Reading a Binding Surface: An Antibody Fv on a Dabb Family Protein

The surface we looked at belongs to a Dabb family protein from Actinomycetota. The antibody covered an exposed strand, a neighbouring helix and the loops beside them, a patch that mixes positive charge with greasy side chains. The binder was an Fv, with VH and VL numbered sequentially along each chain. All the structures here, and every claim about binding, came out of a predictive model; nothing was measured at the bench.

Target sequence: MIRHTVIFTCKPGTPQQSISEAIENAKHLLPGIPGVRSFTIGRDLGLQPGKSGEMAVVADFDSVDDLKTYLDDKVHQDYIKDNLASIVDTRISVQFEI

Starting VH and VL: VH: QVQLVQSGAEVKKPGASVKVSCKASGYIFSAHFLSWVRQAPGQGLEWMGVIIGEDFADYAQKLQGRVTMTTDTSTSTAYMELRSLRSDDTAVYYCARSTNGGFAVWGQGTTVTVSS VL: DIQMTQSPSSLSASVGDRVTITCRASEDVGNLLSWYQQKPGKAPKLLIYAASTLQTGVPSRFSGSGSGTDFTLTISSLQPEDFATYYCQQDHKTTTFGQGTKLEIK

The predicted pose of the binder on its target:
């Protein structure tokens, strides 16, 4: 099983409501994409200022091929376009076996 | 040092395709959005589209269907391919990295000339 | 698409003048507005991002203000090297540039 983890930072001055909307939209849209075994998204708790990202996704897949299909899925692509492209500054990801 | 180094100038005939490369160094390539921007002689800046890693690309509506943006993350290189070239595609083509919502780092530009 | 309209399209000024250039967005872009300087034959240079934040290495005579739909770039005392074309750029949904403002020596 493959765990896909992504940590995001946001553009300066991004409204908190925009981040909350991006999170809620992801929760409604992305778990339904074929091949997603589990899906979690959340906002940073603020416990380590200056050391943390601002939002994270954790999603699990049976294979690397299922992960690639998820990344290319139109629902996923439209989600990024409509919700993340306007708010995300950077992202760092890791994929590992579990 | 963050750098974007583009491929050399191109001369093309109408109807042909062009593929411009942009090699990135000095940062984690897949961590930042990278845009392509062109400028026709004597004209303003025109955004063409954006890519991040191998995960996402989006294009200006005017160019949808004629442009494809790809990356090779193993070489930290972005590519922009423009098909069915016309004389009004004659321009300098730039890649630019987005940071904090702005383009702080630009490639040197690639001149593409479409001769009639 | 969000349209970005700059005013004026061109401007003549003298060294030492205070110059203002405006940019209007067709929709609310928050503070996701950048300003660029471009000289002939060169790539654009970022001056201001997030509406009012000065990019590292840019002289303090440059400043940006505004939010939402109306934005201003100000040069407090014009220098010889400031004669260039200036562009605004929004990054809210997609990216669009203003049409440019050419600043010329009087």

At the start, VH lay over the target's strand and helix. VH Phe56 packed on Ile80 and Lys81, VH Asp58 paired its charge with Lys81, and VH Asp55 did the same with Arg91. VL sat over the loop from Lys11 to Pro15, where VL Asp91 formed a salt bridge with Lys11. This design was our first incumbent, and each round changed the incumbent of the moment.

Round one was VH p.Ser30Glu. Basically, the mutation pushed predicted binding downward. Residue 30 sits in CDR-H1, at the edge of the interface, and both the old serine and the new glutamate made only slight contact with target Arg91. An acid near an arginine sounds attractive, but no salt bridge appeared, and the contacts don't explain the loss. The incumbent stayed.

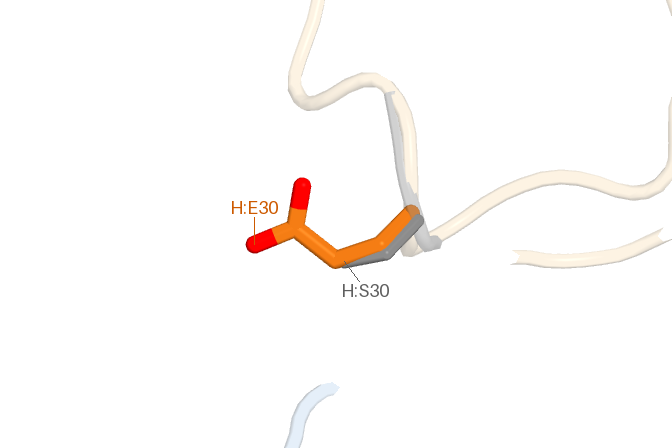
VH p.Ser30Glu, with the old side chain in gray and the new one in orange; no target residue (blue) is close enough to be drawn. Only one of the repeated predictions is pictured each time, with dashes for its possible hydrogen bonds; some don't hold up in repeat predictions, and the text doesn't count them.

Round two paired VH p.Phe56Met + VL p.Asp91Tyr. Together they likely made the binder, relative to the incumbent, a much looser one. Phe56, in CDR-H2, had packed on target Ile80 and Lys81; Asp91, in CDR-L3, had held Lys11 by a salt bridge and a backbone hydrogen bond. The model couldn't place the new complex reliably, so we can't say which change did the harm. Tyrosine does lack the negative charge that had faced Lys11. Neither mutation was kept.

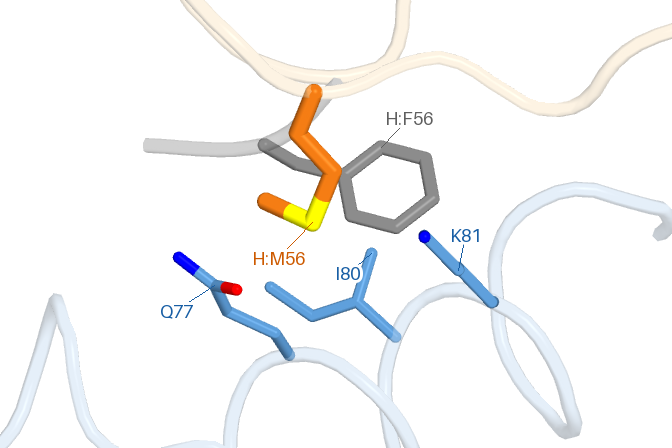
VH p.Phe56Met beside target Gln77, Ile80 and Lys81.

Round three was VL p.Leu32Phe, in CDR-L1. It appeared beneficial to binding, by the model's ranking. The leucine had packed on target Lys11; the phenylalanine kept that contact and added Thr14. My inference is that the larger, flat ring simply covered more of the loop. This was a single change, so the credit is its own, and Phe32 went forward in the new incumbent.

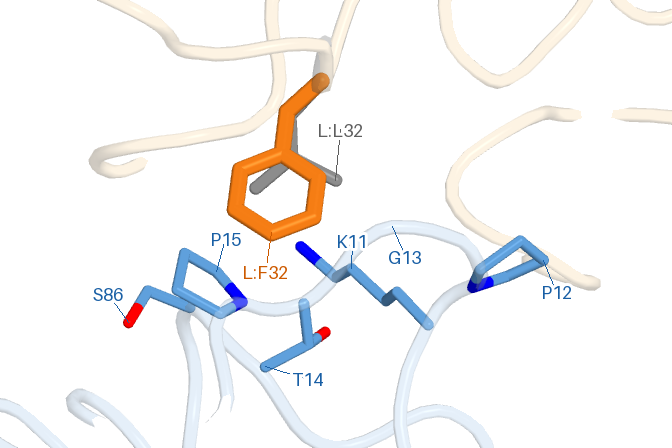
VL p.Leu32Phe beside target Lys11, Pro12, Gly13, Thr14, Pro15 and Ser86.

Round four took on four VH positions at once: p.Ser30Gln + p.Ala31His + p.Phe33Tyr + p.Asn100Leu. Engineered into the incumbent, these mutations greatly loosened predicted binding to the target. Before, Ala31 had shared a backbone-to-backbone hydrogen bond with Arg91, Phe33 had packed on Val88, and Asn100 had packed on Pro12 while its backbone bonded to Asp89. Afterwards there was no trustworthy pose, so the blame can't be divided. The incumbent stood.

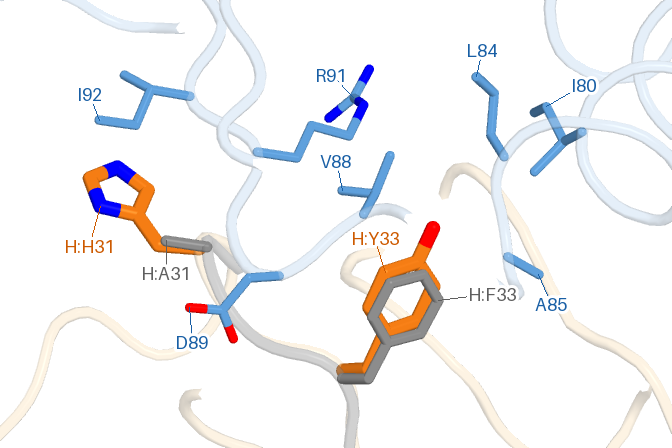
VH p.Ala31His and p.Phe33Tyr beside target Ile80, Leu84, Ala85, Val88, Asp89, Arg91 and Ile92.

Round five was VH p.Ala31Thr + p.Thr99Gln. According to the prediction, the pair made the binder better at holding the target. Thr31 kept the backbone pairing with Arg91, and residue 99, in CDR-H3, touched Asp89 only slightly before and after. Nearby, VH His32 gained packing on Thr90 while VH Ile28 lost its packing on Ile92. That is a trade rather than a clear explanation, and the two changes were never separated. Both were carried forward.

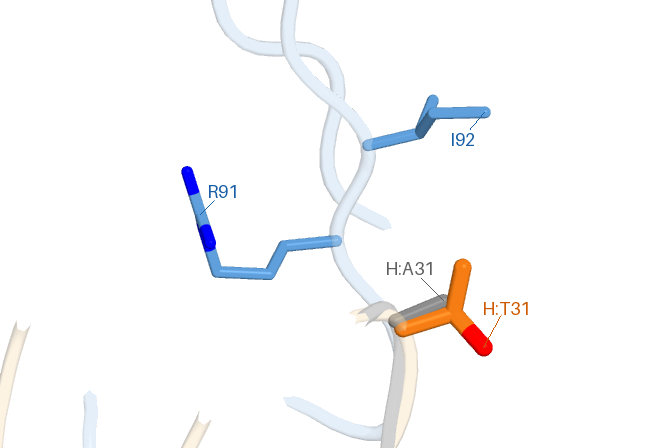
VH p.Ala31Thr beside target Arg91 and Ile92.

In round six we tried VH p.Asn100Leu + VL p.Tyr49Leu; binding to the target dropped steeply, per model. Leu100 still packed on Pro12, added Asp89, and kept its backbone hydrogen bond there. VL residue 49, a framework position, went from a slight touch on Pro12 to no steady contact. That loss looks too small to account for so large a fall, so the cause stays open. The incumbent was unchanged.

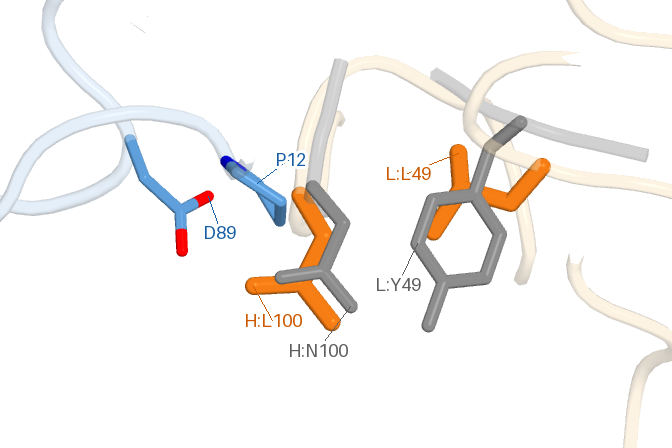
VH p.Asn100Leu and VL p.Tyr49Leu beside target Pro12 and Asp89.

Round seven was VL p.Asp91Pro, on its own. Basically, it pushed predicted binding downward. The backbone hydrogen bond to target Lys11 survived, but the salt bridge went, because proline carries no charge. Losing that attraction is the likely reason, even though VH Thr31 gained packing on Arg91. We kept Asp91.

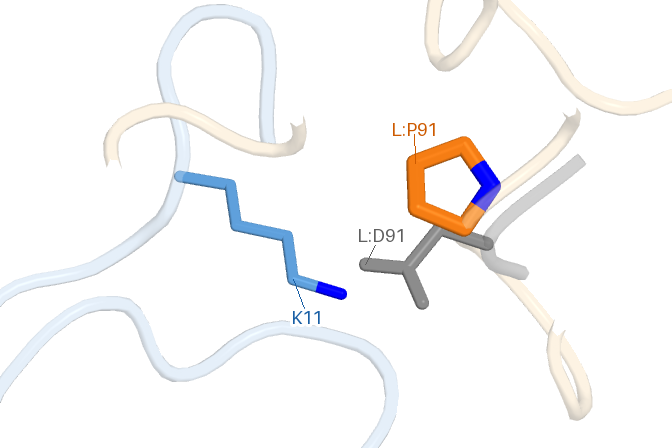
VL p.Asp91Pro beside target Lys11.

Round eight combined VH p.Thr31Glu + p.Asp55Leu + p.Asp58Lys with VL p.Ala50Met. The set likely made the binder, relative to the incumbent, a far looser one. Some contacts grew: Glu31 packed on Arg91 and Ile92, Leu55 on Leu71 and Arg91, and Met50 on Lys11. But Leu55 lost the backbone hydrogen bond to Gln77, VL Asp91 lost its own to Lys11, and VL Phe32 no longer packed on Thr14. Lys58 also put a positive charge against positive Lys81, where a salt bridge had been, and that may have contributed. All four were dropped.

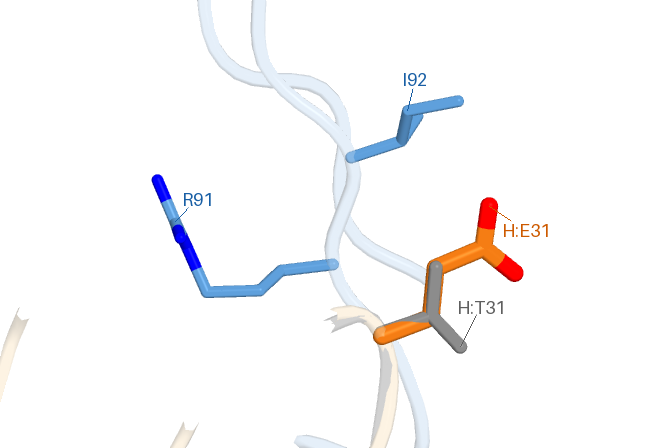
VH p.Thr31Glu beside target Arg91 and Ile92.

Round nine was VH p.Ser30Pro + p.Thr31Val + p.Gln99Lys with VL p.Phe32Trp. The combination appeared strongly detrimental to predicted binding. It touched the backbone partner of Arg91 at residue 31 and the ring over Lys11 and Thr14 at VL residue 32. Again the model offered no dependable pose, so tryptophan at VL 32 was not judged fairly on its own. The incumbent held.

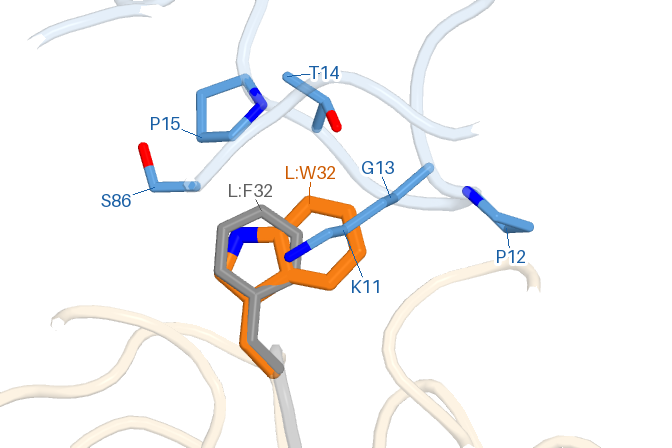
VL p.Phe32Trp, laid onto the earlier design's pose, beside target Lys11, Pro12, Gly13, Thr14, Pro15 and Ser86.

Round ten was VH p.Ser30Thr + p.Asp58Ile. Engineered into the incumbent, the pair preserved predicted binding to the target, at about the same level. Thr30 touched Arg91 as slightly as serine had. Ile58 gave up the salt bridge with Lys81 but still packed on it, and greasy contact may have made up for the lost charge. Neighbours shifted too: VH Phe56 moved from Lys81 towards Gln77. With no gain to bank, neither mutation was adopted.

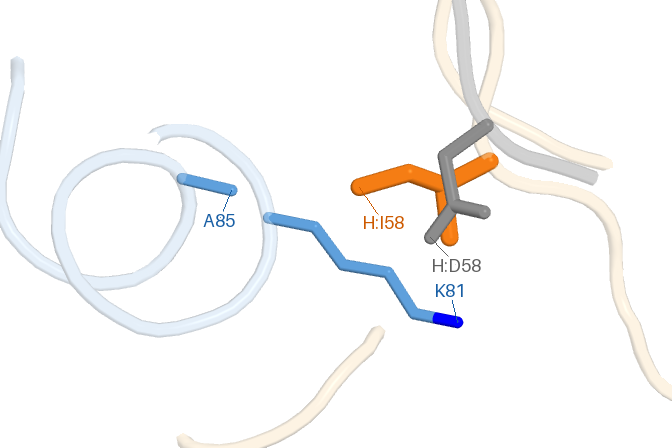
VH p.Asp58Ile beside target Lys81 and Ala85.

Round eleven was VH p.Phe56His. According to the prediction, it made the binder worse at holding the target. Phenylalanine had packed on Ile80 and Lys81; histidine packed on Gln77 instead. VH Asp58 also lost its salt bridge with Lys81, and VH Asp55 its backbone hydrogen bond to Gln77. Histidine's smaller, more polar ring probably suited greasy Ile80 less well. Phe56 stayed.

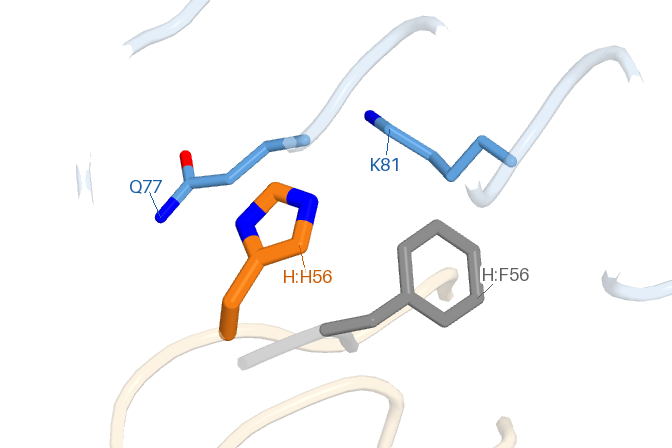
VH p.Phe56His beside target Gln77 and Lys81, with the old binder laid onto the new pose.

In round twelve we tried VH p.Ser30Ile + p.Phe56Lys; binding to the target fell a long way, per model. Ile30 gained a backbone hydrogen bond to Arg91, so that end looked no poorer. Lys56, however, packed only on Gln77, leaving Ile80 and Lys81. A positive chain is a doubtful neighbour for Lys81, which may be part of the story. The incumbent remained.

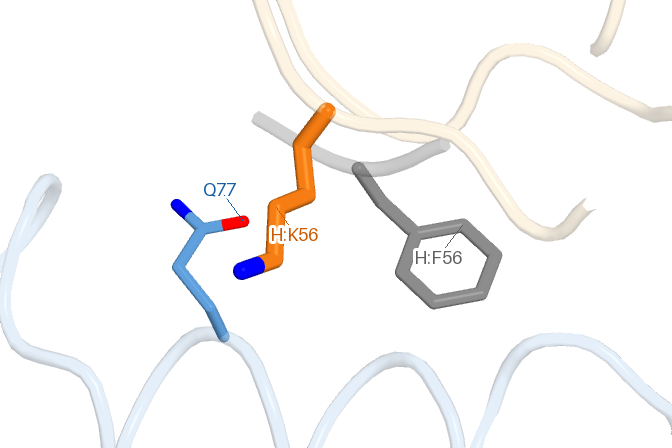
VH p.Phe56Lys beside target Gln77, with the old binder laid onto the new pose.

Round thirteen was VH p.Ile28Leu + p.Asn100Gly with VL p.Tyr49Phe + p.Ala50Trp. Basically, the group pushed predicted binding sharply downward. Trp50 packed on Pro12 and its side chain bonded to that residue's backbone, while Leu28 packed on Ile92. Against that, Gly100 kept its backbone bond to Asp89 but, having no side chain, lost its packing on Pro12. VL Phe32 also let go of Thr14. We can't assign shares, and none of the four was kept.

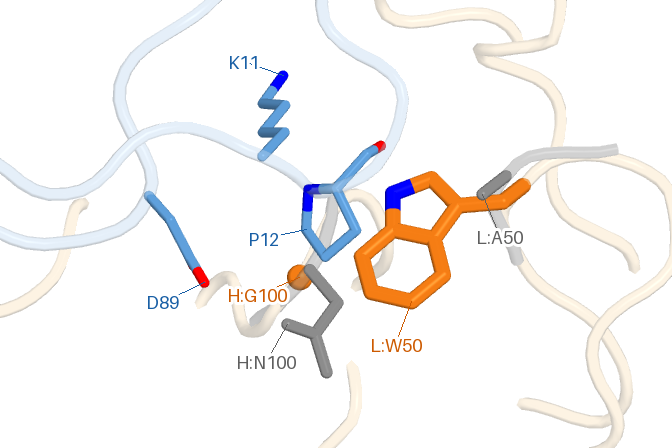
VH p.Asn100Gly and VL p.Ala50Trp beside target Lys11, Pro12 and Asp89.

Round fourteen joined VH p.Ile52Leu + p.Phe56Trp with VL p.Asn31Leu + p.His92Asn. They likely made the binder, relative to the incumbent, a tighter one. Trp56 kept Ile80 and Lys81, added Gln77 and Ala85, and its side chain bonded to the backbone of Gln77. VL Leu31 packed on Gly13, which Asn31 had not steadily reached, and VL Phe32 now packed there as well. Leu52 stayed on Arg91, and Asn92 still only grazed Ser86. The broader aromatic contact is a plausible reason, though the four came as a package. All four moved forward.

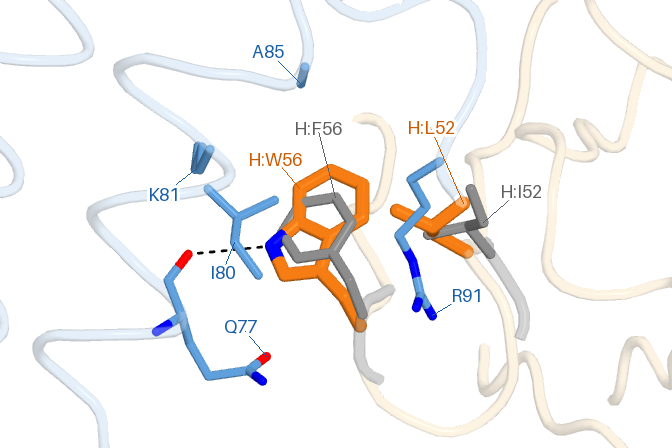
VH p.Phe56Trp and p.Ile52Leu beside target Gln77, Ile80, Lys81, Ala85 and Arg91.

Round fifteen was VH p.Gly53Gln + VL p.Leu31Arg. The pair appeared detrimental to predicted binding. Gln53 made a slight new contact with Arg91, while Arg31 only brushed Gly13, where leucine had packed. Swapping a greasy side chain for a charged one may have cost that contact, but the two changes weren't tested apart. Neither was retained.

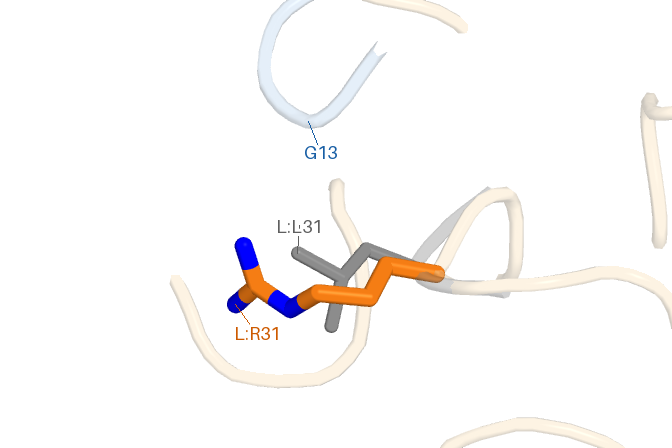
VL p.Leu31Arg beside target Gly13.

So the overall best was the round-fourteen design, predicted to bind far better than the start.

Final VH and VL: VH: QVQLVQSGAEVKKPGASVKVSCKASGYIFSTHFLSWVRQAPGQGLEWMGVILGEDWADYAQKLQGRVTMTTDTSTSTAYMELRSLRSDDTAVYYCARSQNGGFAVWGQGTTVTVSS VL: DIQMTQSPSSLSASVGDRVTITCRASEDVGLFLSWYQQKPGKAPKLLIYAASTLQTGVPSRFSGSGSGTDFTLTISSLQPEDFATYYCQQDNKTTTFGQGTKLEIK

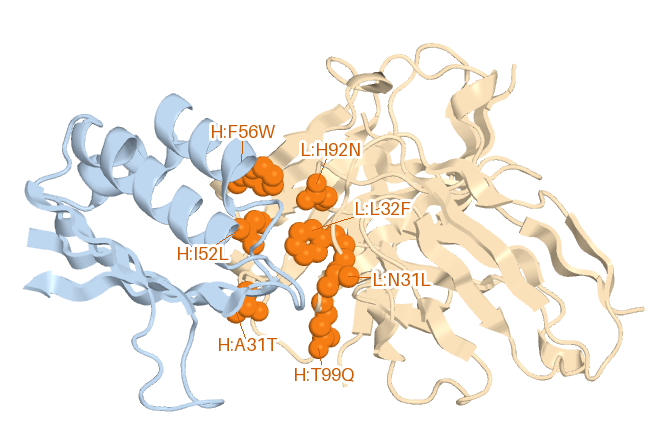
The whole final complex, with the target in pale blue, the binder in pale orange, and the side chains that differ from the start as orange spheres.

What did this target want from a binder? On the helix side, the predictions favored a large aromatic at VH 56, over Ile80 and Lys81. Tryptophan arrived in the winning package, histidine alone did worse, and methionine and lysine sat in pairs that failed. Over the Lys11 loop, they favored phenylalanine at VL 32, the clearest single gain, and an acid at VL 91, since proline alone lost ground. A greasy residue at VL 31 looked helpful, with the doubt that belongs to grouped changes.

Along the strand, VH 31 worked best as threonine, though it came with Gln99, and its link to Arg91 ran through the backbone. Asparagine at VH 100 was best left alone: every set that replaced it fell far, even when the backbone bond to Asp89 survived. VH Asp58 was less strict, since isoleucine passed in a pair, but lysine facing Lys81 is a risk to avoid. And at VH 30, on the rim, no replacement was predicted to help, so the predictions favor leaving that serine in place.